Nanobody design against a HigA-family antidote protein

The target is an addiction module antidote protein of the HigA family, from Alphaproteobacteria.

Target sequence: MARIVSRCPTHPGALLREDVIPATERSKAEIARLLGISRQHLYDILAERKPVSPEVGVRLGKLFGNGPGLWIRMQAAYDEW

Starting nanobody, numbered sequentially along the chain: QVQLQESGGGLVQAGGSLRLTCALSERISNPLRMGWFRQPPGKEREFVASLLEGIGGTHYTDSVKGRFTISRDNAENTLYLQMNSLKTEDTAVYYCAALVILEDPYYSVVYYWGQGTQVTVSS

The two are predicted to dock like this:
């Protein structure tokens, strides 16, 4: 069990990069298209350079079936840090 | 204390079937990803199957495709692995796993694991 030693909340891009998108076995190009954003925009989110906006959070929630709240709250917590 | 508990393992002859069950603690209400792994005797734990909601769908390691089916019953908070056409090389301890995002201030990413259930396939 890994100990979480962090003052910085998880960026939703990290979750997408490490755990969600790889599990789909779909290309990042396809994921970007389904989210309605450019591939570069997606890459920026995955690199934690750009935030998940509320609009993208809603689309993520629909796409992955977990609702918009998690994505939006994760980004808000990260931004507040 | 127990977050995930596997059951349904046992001894079965080659060609037979088993259905593994993984009961999730009521405290794990919305796992993002769930899956099954196995550890054959003397080998490292290896991926078997996973389930991600929405467009993620189900994914299987090649050696079990067409024989195993992962599914979930949200009402019972239960994950299943239906194993058909079993082979001796499927002998292993089978573990279920769940990825959870905690609603703590850091939104920690946590993987929970069960204790495992033994599946033995004899020829």
């Amino acid at each position: 069990m890994a100990r979480i030693v962090s003052r910085c909340p998880t960026h939703p891009g990290a979750l997408l990069r490490e755990d969600v998108i790889p599990a789909t076995e779909r290309s990042k190009a396809e994921i970007a298209r389904l989210l309605g954003i450019s591939r570069q925009h997606l890459y920026d989110i995955l690199a934690e350079r750009k935030p998940v906006s509320p609009e993208v959070g809603v689309r993520l929630g629909k796409l992955f079936g977990n609702g918009p709240g998690l994505w939006i709250r994760m980004q808000a917590a990260y931004d507040e840090w | 204390q127990v977050q995930l508990q596997e059951s349904g393992g046992g001894l079965v002859q080659a060609g037979g079937s088993l259905r593994l069950t993984c009961a999730l603690s009521e405290r794990i209400s919305n796992p993002l990803r769930m899956g099954w792994f196995r550890q054959p005797p003397g080998k490292e734990r290896e991926f078997v199957a996973s389930l991600l909601e929405g467009i993620g769908g189900t994914h299987y390691t090649d050696s079990v495709k067409g024989r195993f089916t992962i599914s979930r019953d949200n009402a019972e908070n239960t994950l299943y692995l239906q194993m058909n056409s079993l082979k001796t090389e499927d002998t292993a301890v089978y573990y279920c796993a769940a990825l959870v995002i905690l609603e703590d201030p850091y939104y920690s990413v946590v993987y929970y694991w069960g204790q495992g259930t033994q599946v033995t396939v004899s020829s």

Nothing here is measured experimentally: all structures and binding effects are computational predictions.

Step 1 makes G54->R in CDR2 and Y107->D in CDR3. G54 grazes target L63, F64 and G65, while Y107 lies against target L70, R73, M74 and A77 and hydrogen-bonds to T10 through its backbone. Should the pair be adopted, the target is expected to be held more weakly. The variant has no reliable pose, so its contacts are unknown. Putting charges beside largely nonpolar surfaces may be the cost.

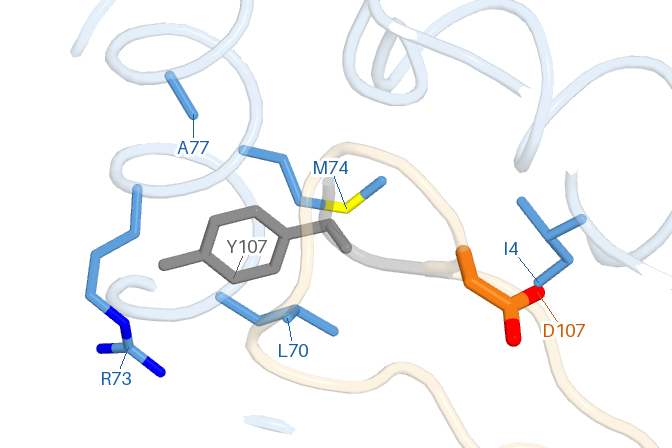
Y107->D, laid onto the earlier pose near target L70, R73, M74 and A77, with the old side chain gray, the new one orange and target residues blue. Here and below, any dashes link polar atoms that lie close in one sampled model; the text goes by what most predictions agree on, which may be fewer bonds.

Step 2 makes P31->L in CDR1 and E53->S in CDR2. P31 has no stable contact, and E53 only brushes target L63 and F64. The predicted binding verdict is favorable, and this variant becomes the incumbent. L31 also stays off the target, while S53 hydrogen-bonds to the backbone of target F64. A small neutral residue may suit that spot better than an acid, though losing the proline could also matter.

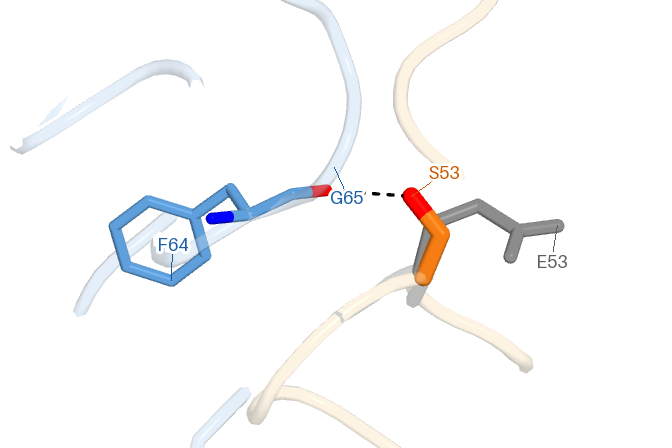
E53->S beside target F64 and G65.

Step 3 makes R33->L in CDR1, where the arginine rests on target A23. The edit is predicted to enhance affinity and is carried forward. L33 covers target A23 and T24, binder L52 reaches target L63, and binder G54 gains a backbone hydrogen bond with target F64. Leucine probably fits these small side chains without the cost of burying a charge.

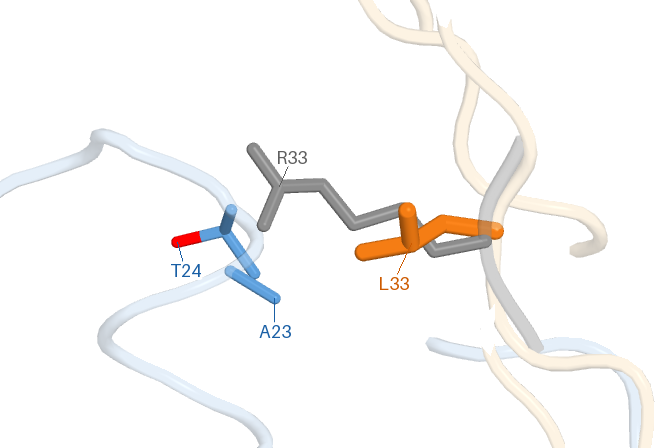
R33->L by target A23 and T24, with the old binder laid onto the new pose.

Step 4 makes G56->S in CDR2, where the glycine backbone hydrogen-bonds to target R26 and L63. In the prediction this hurts binding badly, and the incumbent stays. S56 keeps no lasting contact. The loop may depend on a backbone shape or close fit that glycine allows.

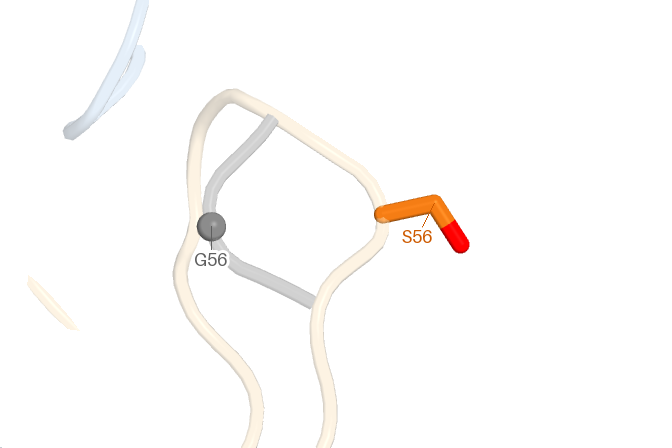
G56->S, with the old binder laid onto the new pose and no target residue near enough to draw.

Step 5 combines G54->Y, G56->A and Y107->R. The glycines make backbone hydrogen bonds, G54 with target F64 and G56 with R26 and L63, while Y107 sits on target L70 and M74. Adding these edits should make binding much weaker, and they are dropped. Y54 leaves the target, A56 keeps the R26 bond but not the L63 bond, and binder I55 loses its backbone pairing. R107 retains its packing but approaches the like charge of target R73. Loop distortion and repulsion are both plausible causes.

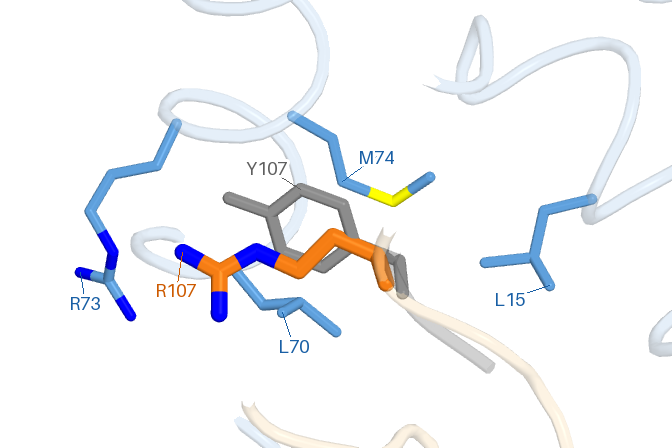
Y107->R among target L15, L70, R73 and M74.

Step 6 combines G56->Y with E103->Y and Y107->V in CDR3. G56 bonds to target R26 and L63, E103 forms a salt bridge with target R73, and Y107 covers L70 and M74. Should these be adopted, the predicted hold on the target is far weaker, so the incumbent stands. Neither new tyrosine settles on the target, and V107 touches L15 and M74. The lost salt bridge may contribute, but replacing G56 could be enough.

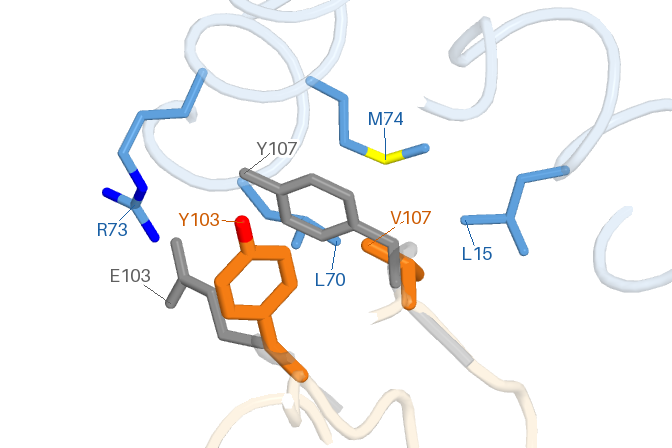
Y107->V and E103->Y near target L15, L70, R73 and M74.

Step 7 makes I55->N in CDR2. I55 pairs its backbone with target K62 and L63 and leans on K62. The computed verdict is strongly unfavorable, and I55 stays. N55 keeps only the L63 bond, and neighboring G56 loses its bonds to target R26 and L63. The nonpolar side chain probably helps seat the loop for backbone pairing.

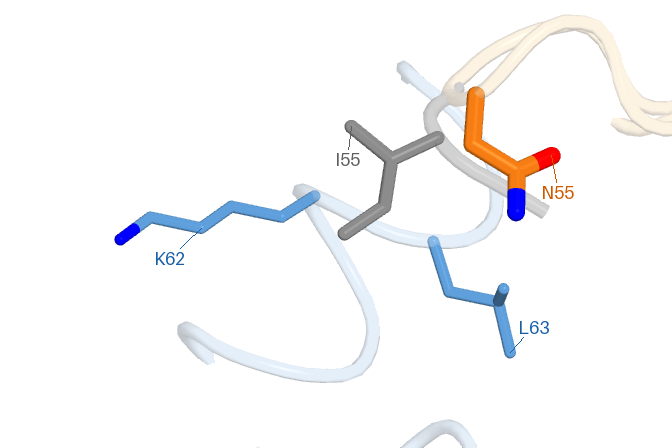
I55->N beside target K62 and L63.

Step 8 makes H59->L in CDR2. H59 lies along target E25 and R26 and hydrogen-bonds to the E25 backbone. The edit is predicted to reduce affinity sharply and is discarded. L59 touches the same residues but cannot make the hydrogen bond, which suggests that packing alone is insufficient against this polar loop.

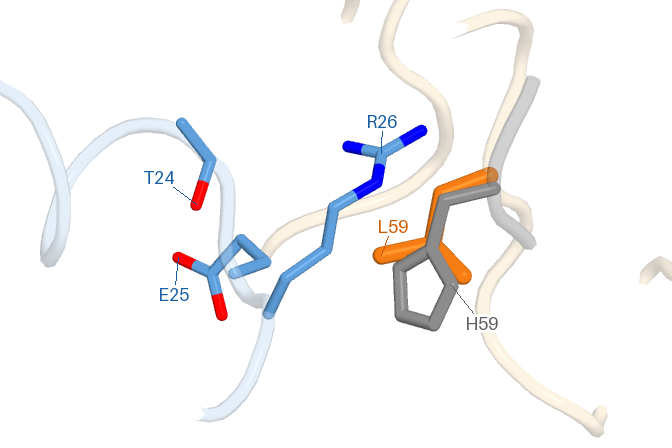
H59->L by target T24, E25 and R26.

Step 9 makes L33->F, where the leucine covers target A23 and T24. As modelled, this hurts binding, and L33 is retained. F33 touches only A23, and binder L99 loses its own contact with that residue. The rigid ring may be too bulky for a surface these positions share.

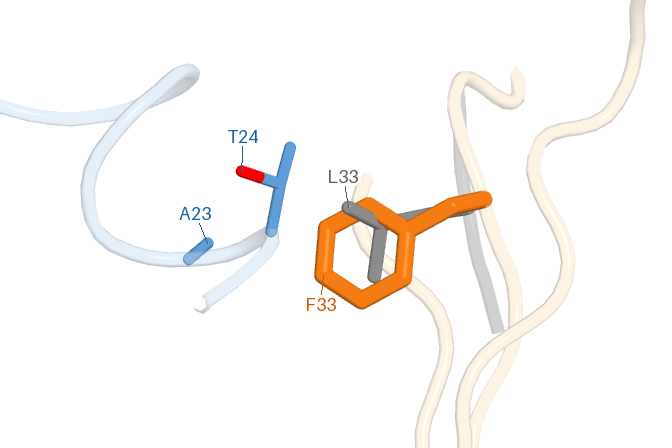
L33->F next to target A23 and T24.

Step 10 makes V109->A in CDR3, where the valine touches target L15 and D19. Adding this edit should leave binding about the same, and the incumbent keeps V109. A109 still meets D19 but not L15, and binder L99 slips off target A23. These contacts apparently contribute little here.

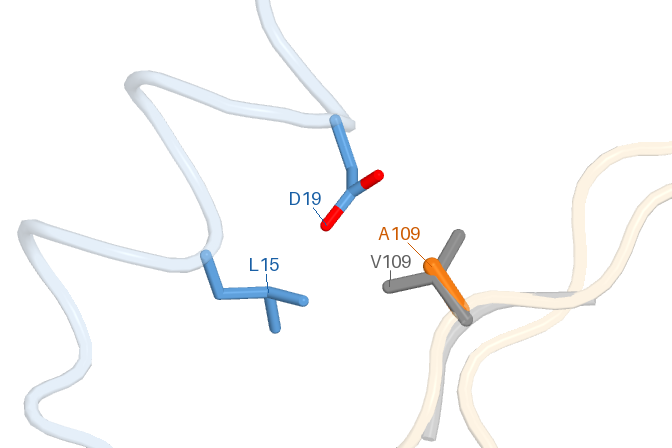
V109->A near target L15 and D19.

Step 11 combines L52->Y and G57->I in CDR2 with I101->L in CDR3. L52 contacts target R26, L63 and F64, the G57 backbone bonds to R26, and I101 meets target L15, L70 and W71. Should all three be adopted, the target is expected to be held much more weakly, so none is kept. L101 preserves its contacts, Y52 adds target T24 and a hydrogen bond to R26, and I57 trades its R26 bond for contact with target L34. Binder G54 and I55 lose backbone bonds to target F64 and L63, suggesting that added bulk displaces CDR2.

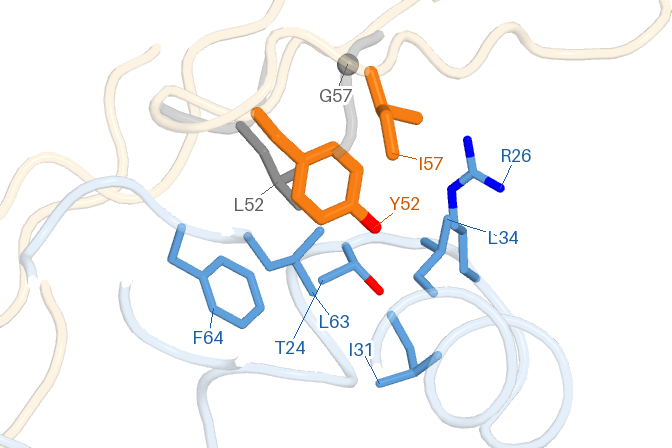
L52->Y and G57->I among target T24, R26, L34, L63 and F64.

Step 12 makes S53->W and G57->S. S53 skims target F64 and G65, and G57 makes its backbone bond to target R26. The predicted verdict is strongly unfavorable, leaving the incumbent in place. S57 adds a side-chain bond to R26, but W53 hardly reaches F64. Binder I55 loses target K62, and G56 loses R26. Either edit could be unsettling the loop.

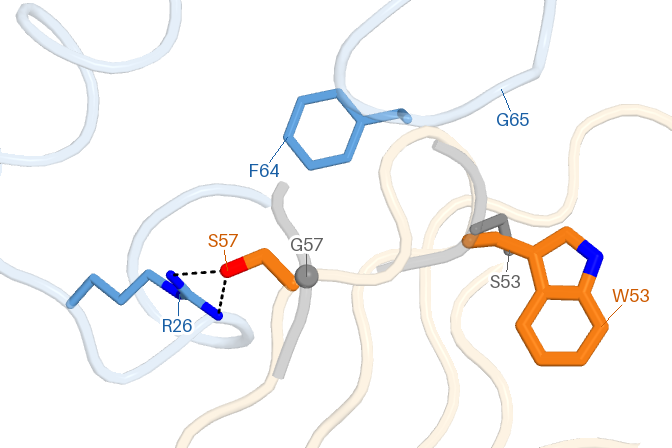
G57->S and S53->W near target R26, F64 and G65.

Step 13 makes L99->F in CDR3, where the leucine rests on target V20 and A23. This is predicted to enhance affinity, and F99 joins the incumbent. The ring keeps those contacts and extends to target D19, although binder V109 loses L15. A broader nonpolar face likely covers this stretch of helix better.

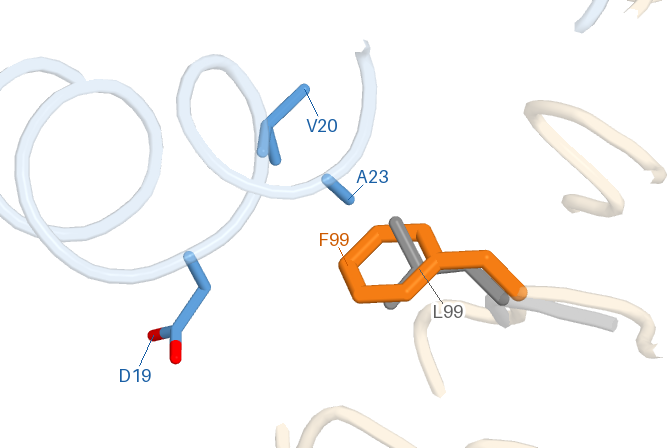
L99->F against target D19, V20 and A23.

Step 14 makes G56->M, replacing the glycine whose backbone bonds to target R26 and L63. Computed binding suffers greatly, and G56 stays. M56 preserves those bonds and touches target T24, R26, I31, L63 and F64. However, binder N30 loses its hydrogen bond to target N66, and L32 loses N66 and W71. Accommodating a side chain at 56 seems to cost contacts elsewhere, even when it packs well locally.

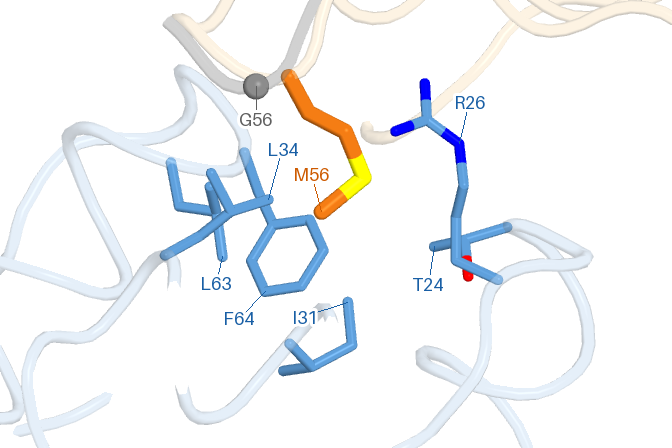
G56->M among target T24, R26, I31, L63 and F64.

Step 15 combines F99->V, E103->M and Y107->F. F99 spans target D19, V20 and A23, E103 touches target L70 and pairs with R73, and Y107 covers L70 and M74. Adding these should weaken binding, and they are set aside. F107 preserves its contacts, but V99 reaches only A23, M103 cannot form the salt bridge, and CDR1 contacts with target N66 are lost. Reduced helix coverage and the missing charge pair are likely contributors.

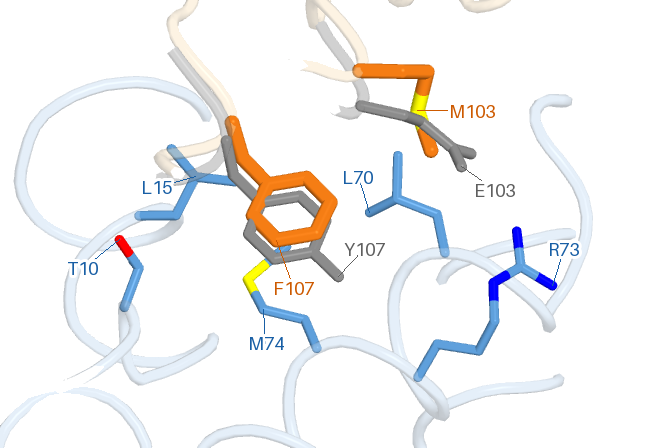
Y107->F and E103->M near target L15, L70, R73 and M74.

Step 16 makes L33->Y and F99->T. Both old residues touch target A23, with L33 also on T24 and F99 on D19 and V20. Should the pair be adopted, the modelled hold is far weaker, so the incumbent remains. The pose shifts, and neither new residue stays in contact. Extra bulk at 33 and a small polar residue at 99 probably disrupt their shared patch.

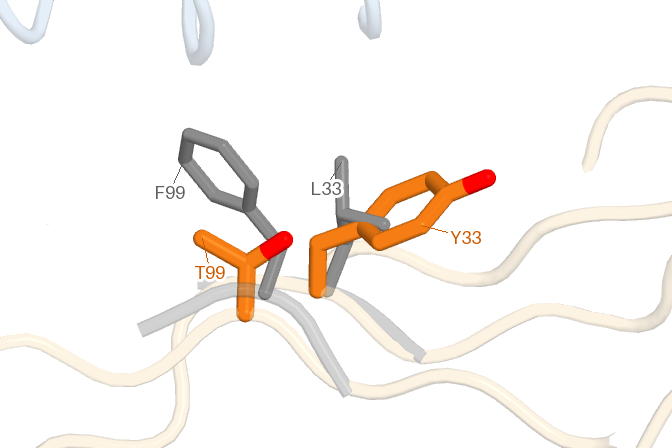
F99->T and L33->Y, with the old binder laid onto the new pose and no target residue near enough to draw.

Step 17 combines G57->D, I101->V and Y111->W. G57 bonds to target R26 through its backbone, I101 contacts target L15 and L70, and Y111 in CDR3 just reaches target A23. The predicted verdict is favorable, and all three enter the incumbent. D57 keeps the backbone bond, adds a salt bridge with R26 and touches target L34. V101 retains its contacts, and W111 settles against A23. Binder S50 gains a bond to R26 as G56 loses one. Charge pairing and fuller helix coverage may both help, but neither is isolated.

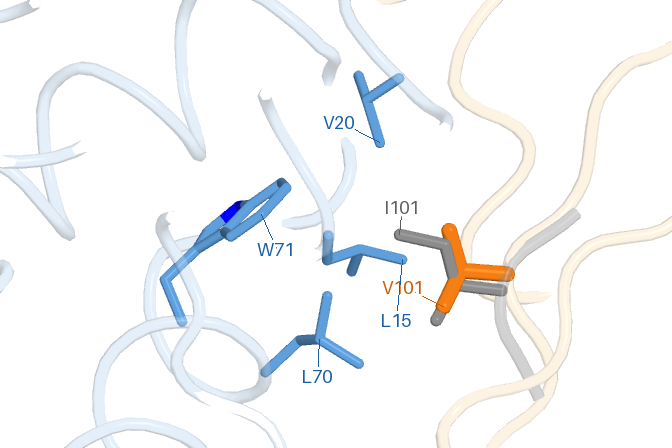
I101->V among target L15, V20, L70 and W71.

Step 18 makes L32->Y in CDR1, where the leucine contacts target V20, F64, N66 and W71. The edit is predicted to be roughly affinity-neutral, and L32 is kept. Y32 gives up V20, while the backbones of binder N30 and L31 bond to target N66 in place of the N30 side chain. Gains and losses appear to cancel.

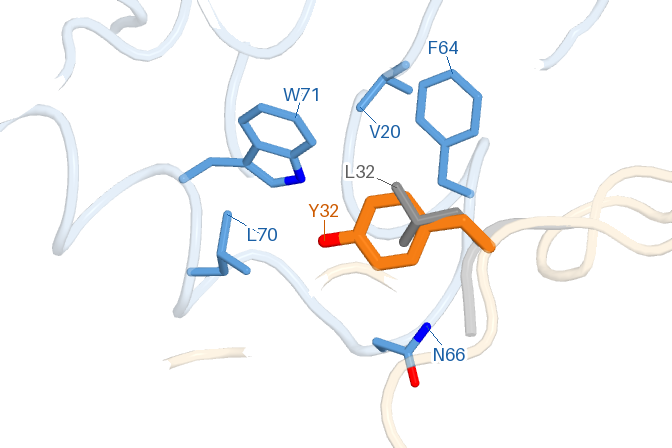
L32->Y among target V20, F64, N66 and W71.

Step 19 combines G54->L, D57->Y and H59->Q. G54 pairs with the backbone of target L63, D57 forms its salt bridge with target R26, and H59 bonds to the target E25 backbone. The combination hurts predicted binding and is not kept. Q59 preserves the E25 bond, but L54 loses contact, Y57 touches target L34 and L63 without the salt bridge, and binder I55 loses its backbone pairing. The losses around 54 and 57 are the likelier causes.

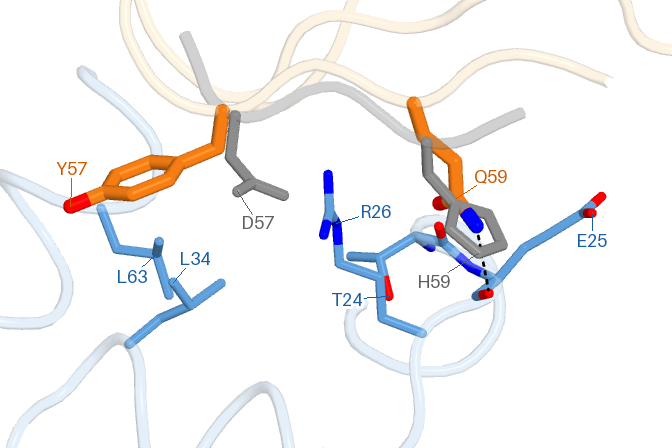
H59->Q and D57->Y near target E25, R26, L34 and L63.

The best design is the incumbent from step 17, carrying P31->L, R33->L, E53->S, G57->D, L99->F, I101->V and Y111->W. It has a confidently modelled interface and is predicted to bind far better than the start.

Final sequence: QVQLQESGGGLVQAGGSLRLTCALSERISNLLLMGWFRQPPGKEREFVASLLSGIGDTHYTDSVKGRFTISRDNAENTLYLQMNSLKTEDTAVYYCAAFVVLEDPYYSVVWYWGQGTQVTVSS

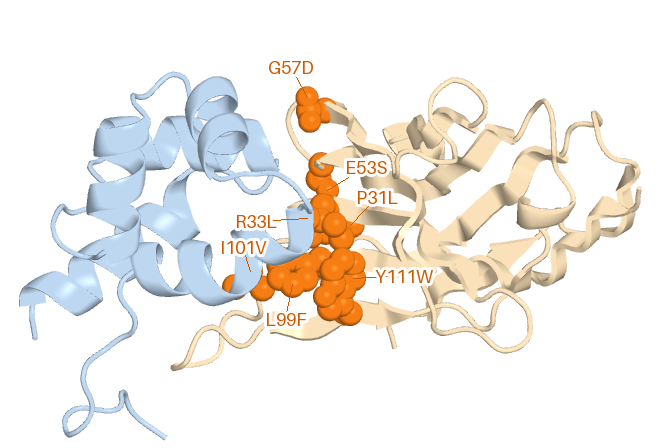
The whole final complex, with the target pale blue, the binder pale orange and side chains that differ from the start as orange spheres.

The predictions favor a CDR2 that pairs its backbone with target K62 and L63, with a nonpolar I55 and glycine at 56. Every variant replacing G56 fares much worse, even with added contacts. Keeping G54 and a small residue at 53 also looks prudent, though that evidence comes from combined edits. Target E25 and R26 appear to want polar partners: a hydrogen-bonding side chain at binder 59 and, less certainly, an acid at 57.

On the target helix from D19 to T24, the predictions favor nonpolar cover of the appropriate size: leucine at binder 33, rather than arginine or an aromatic ring, and phenylalanine at 99, with W111 alongside. Around target L15, L70 and M74, the best design uses V101 and Y107, with E103 opposite target R73. Binder positions 32 and 109 tolerate the changes tried. The main things to avoid are crowding CDR2, placing charge at 107, and trading hydrogen bonds or salt bridges for packing alone.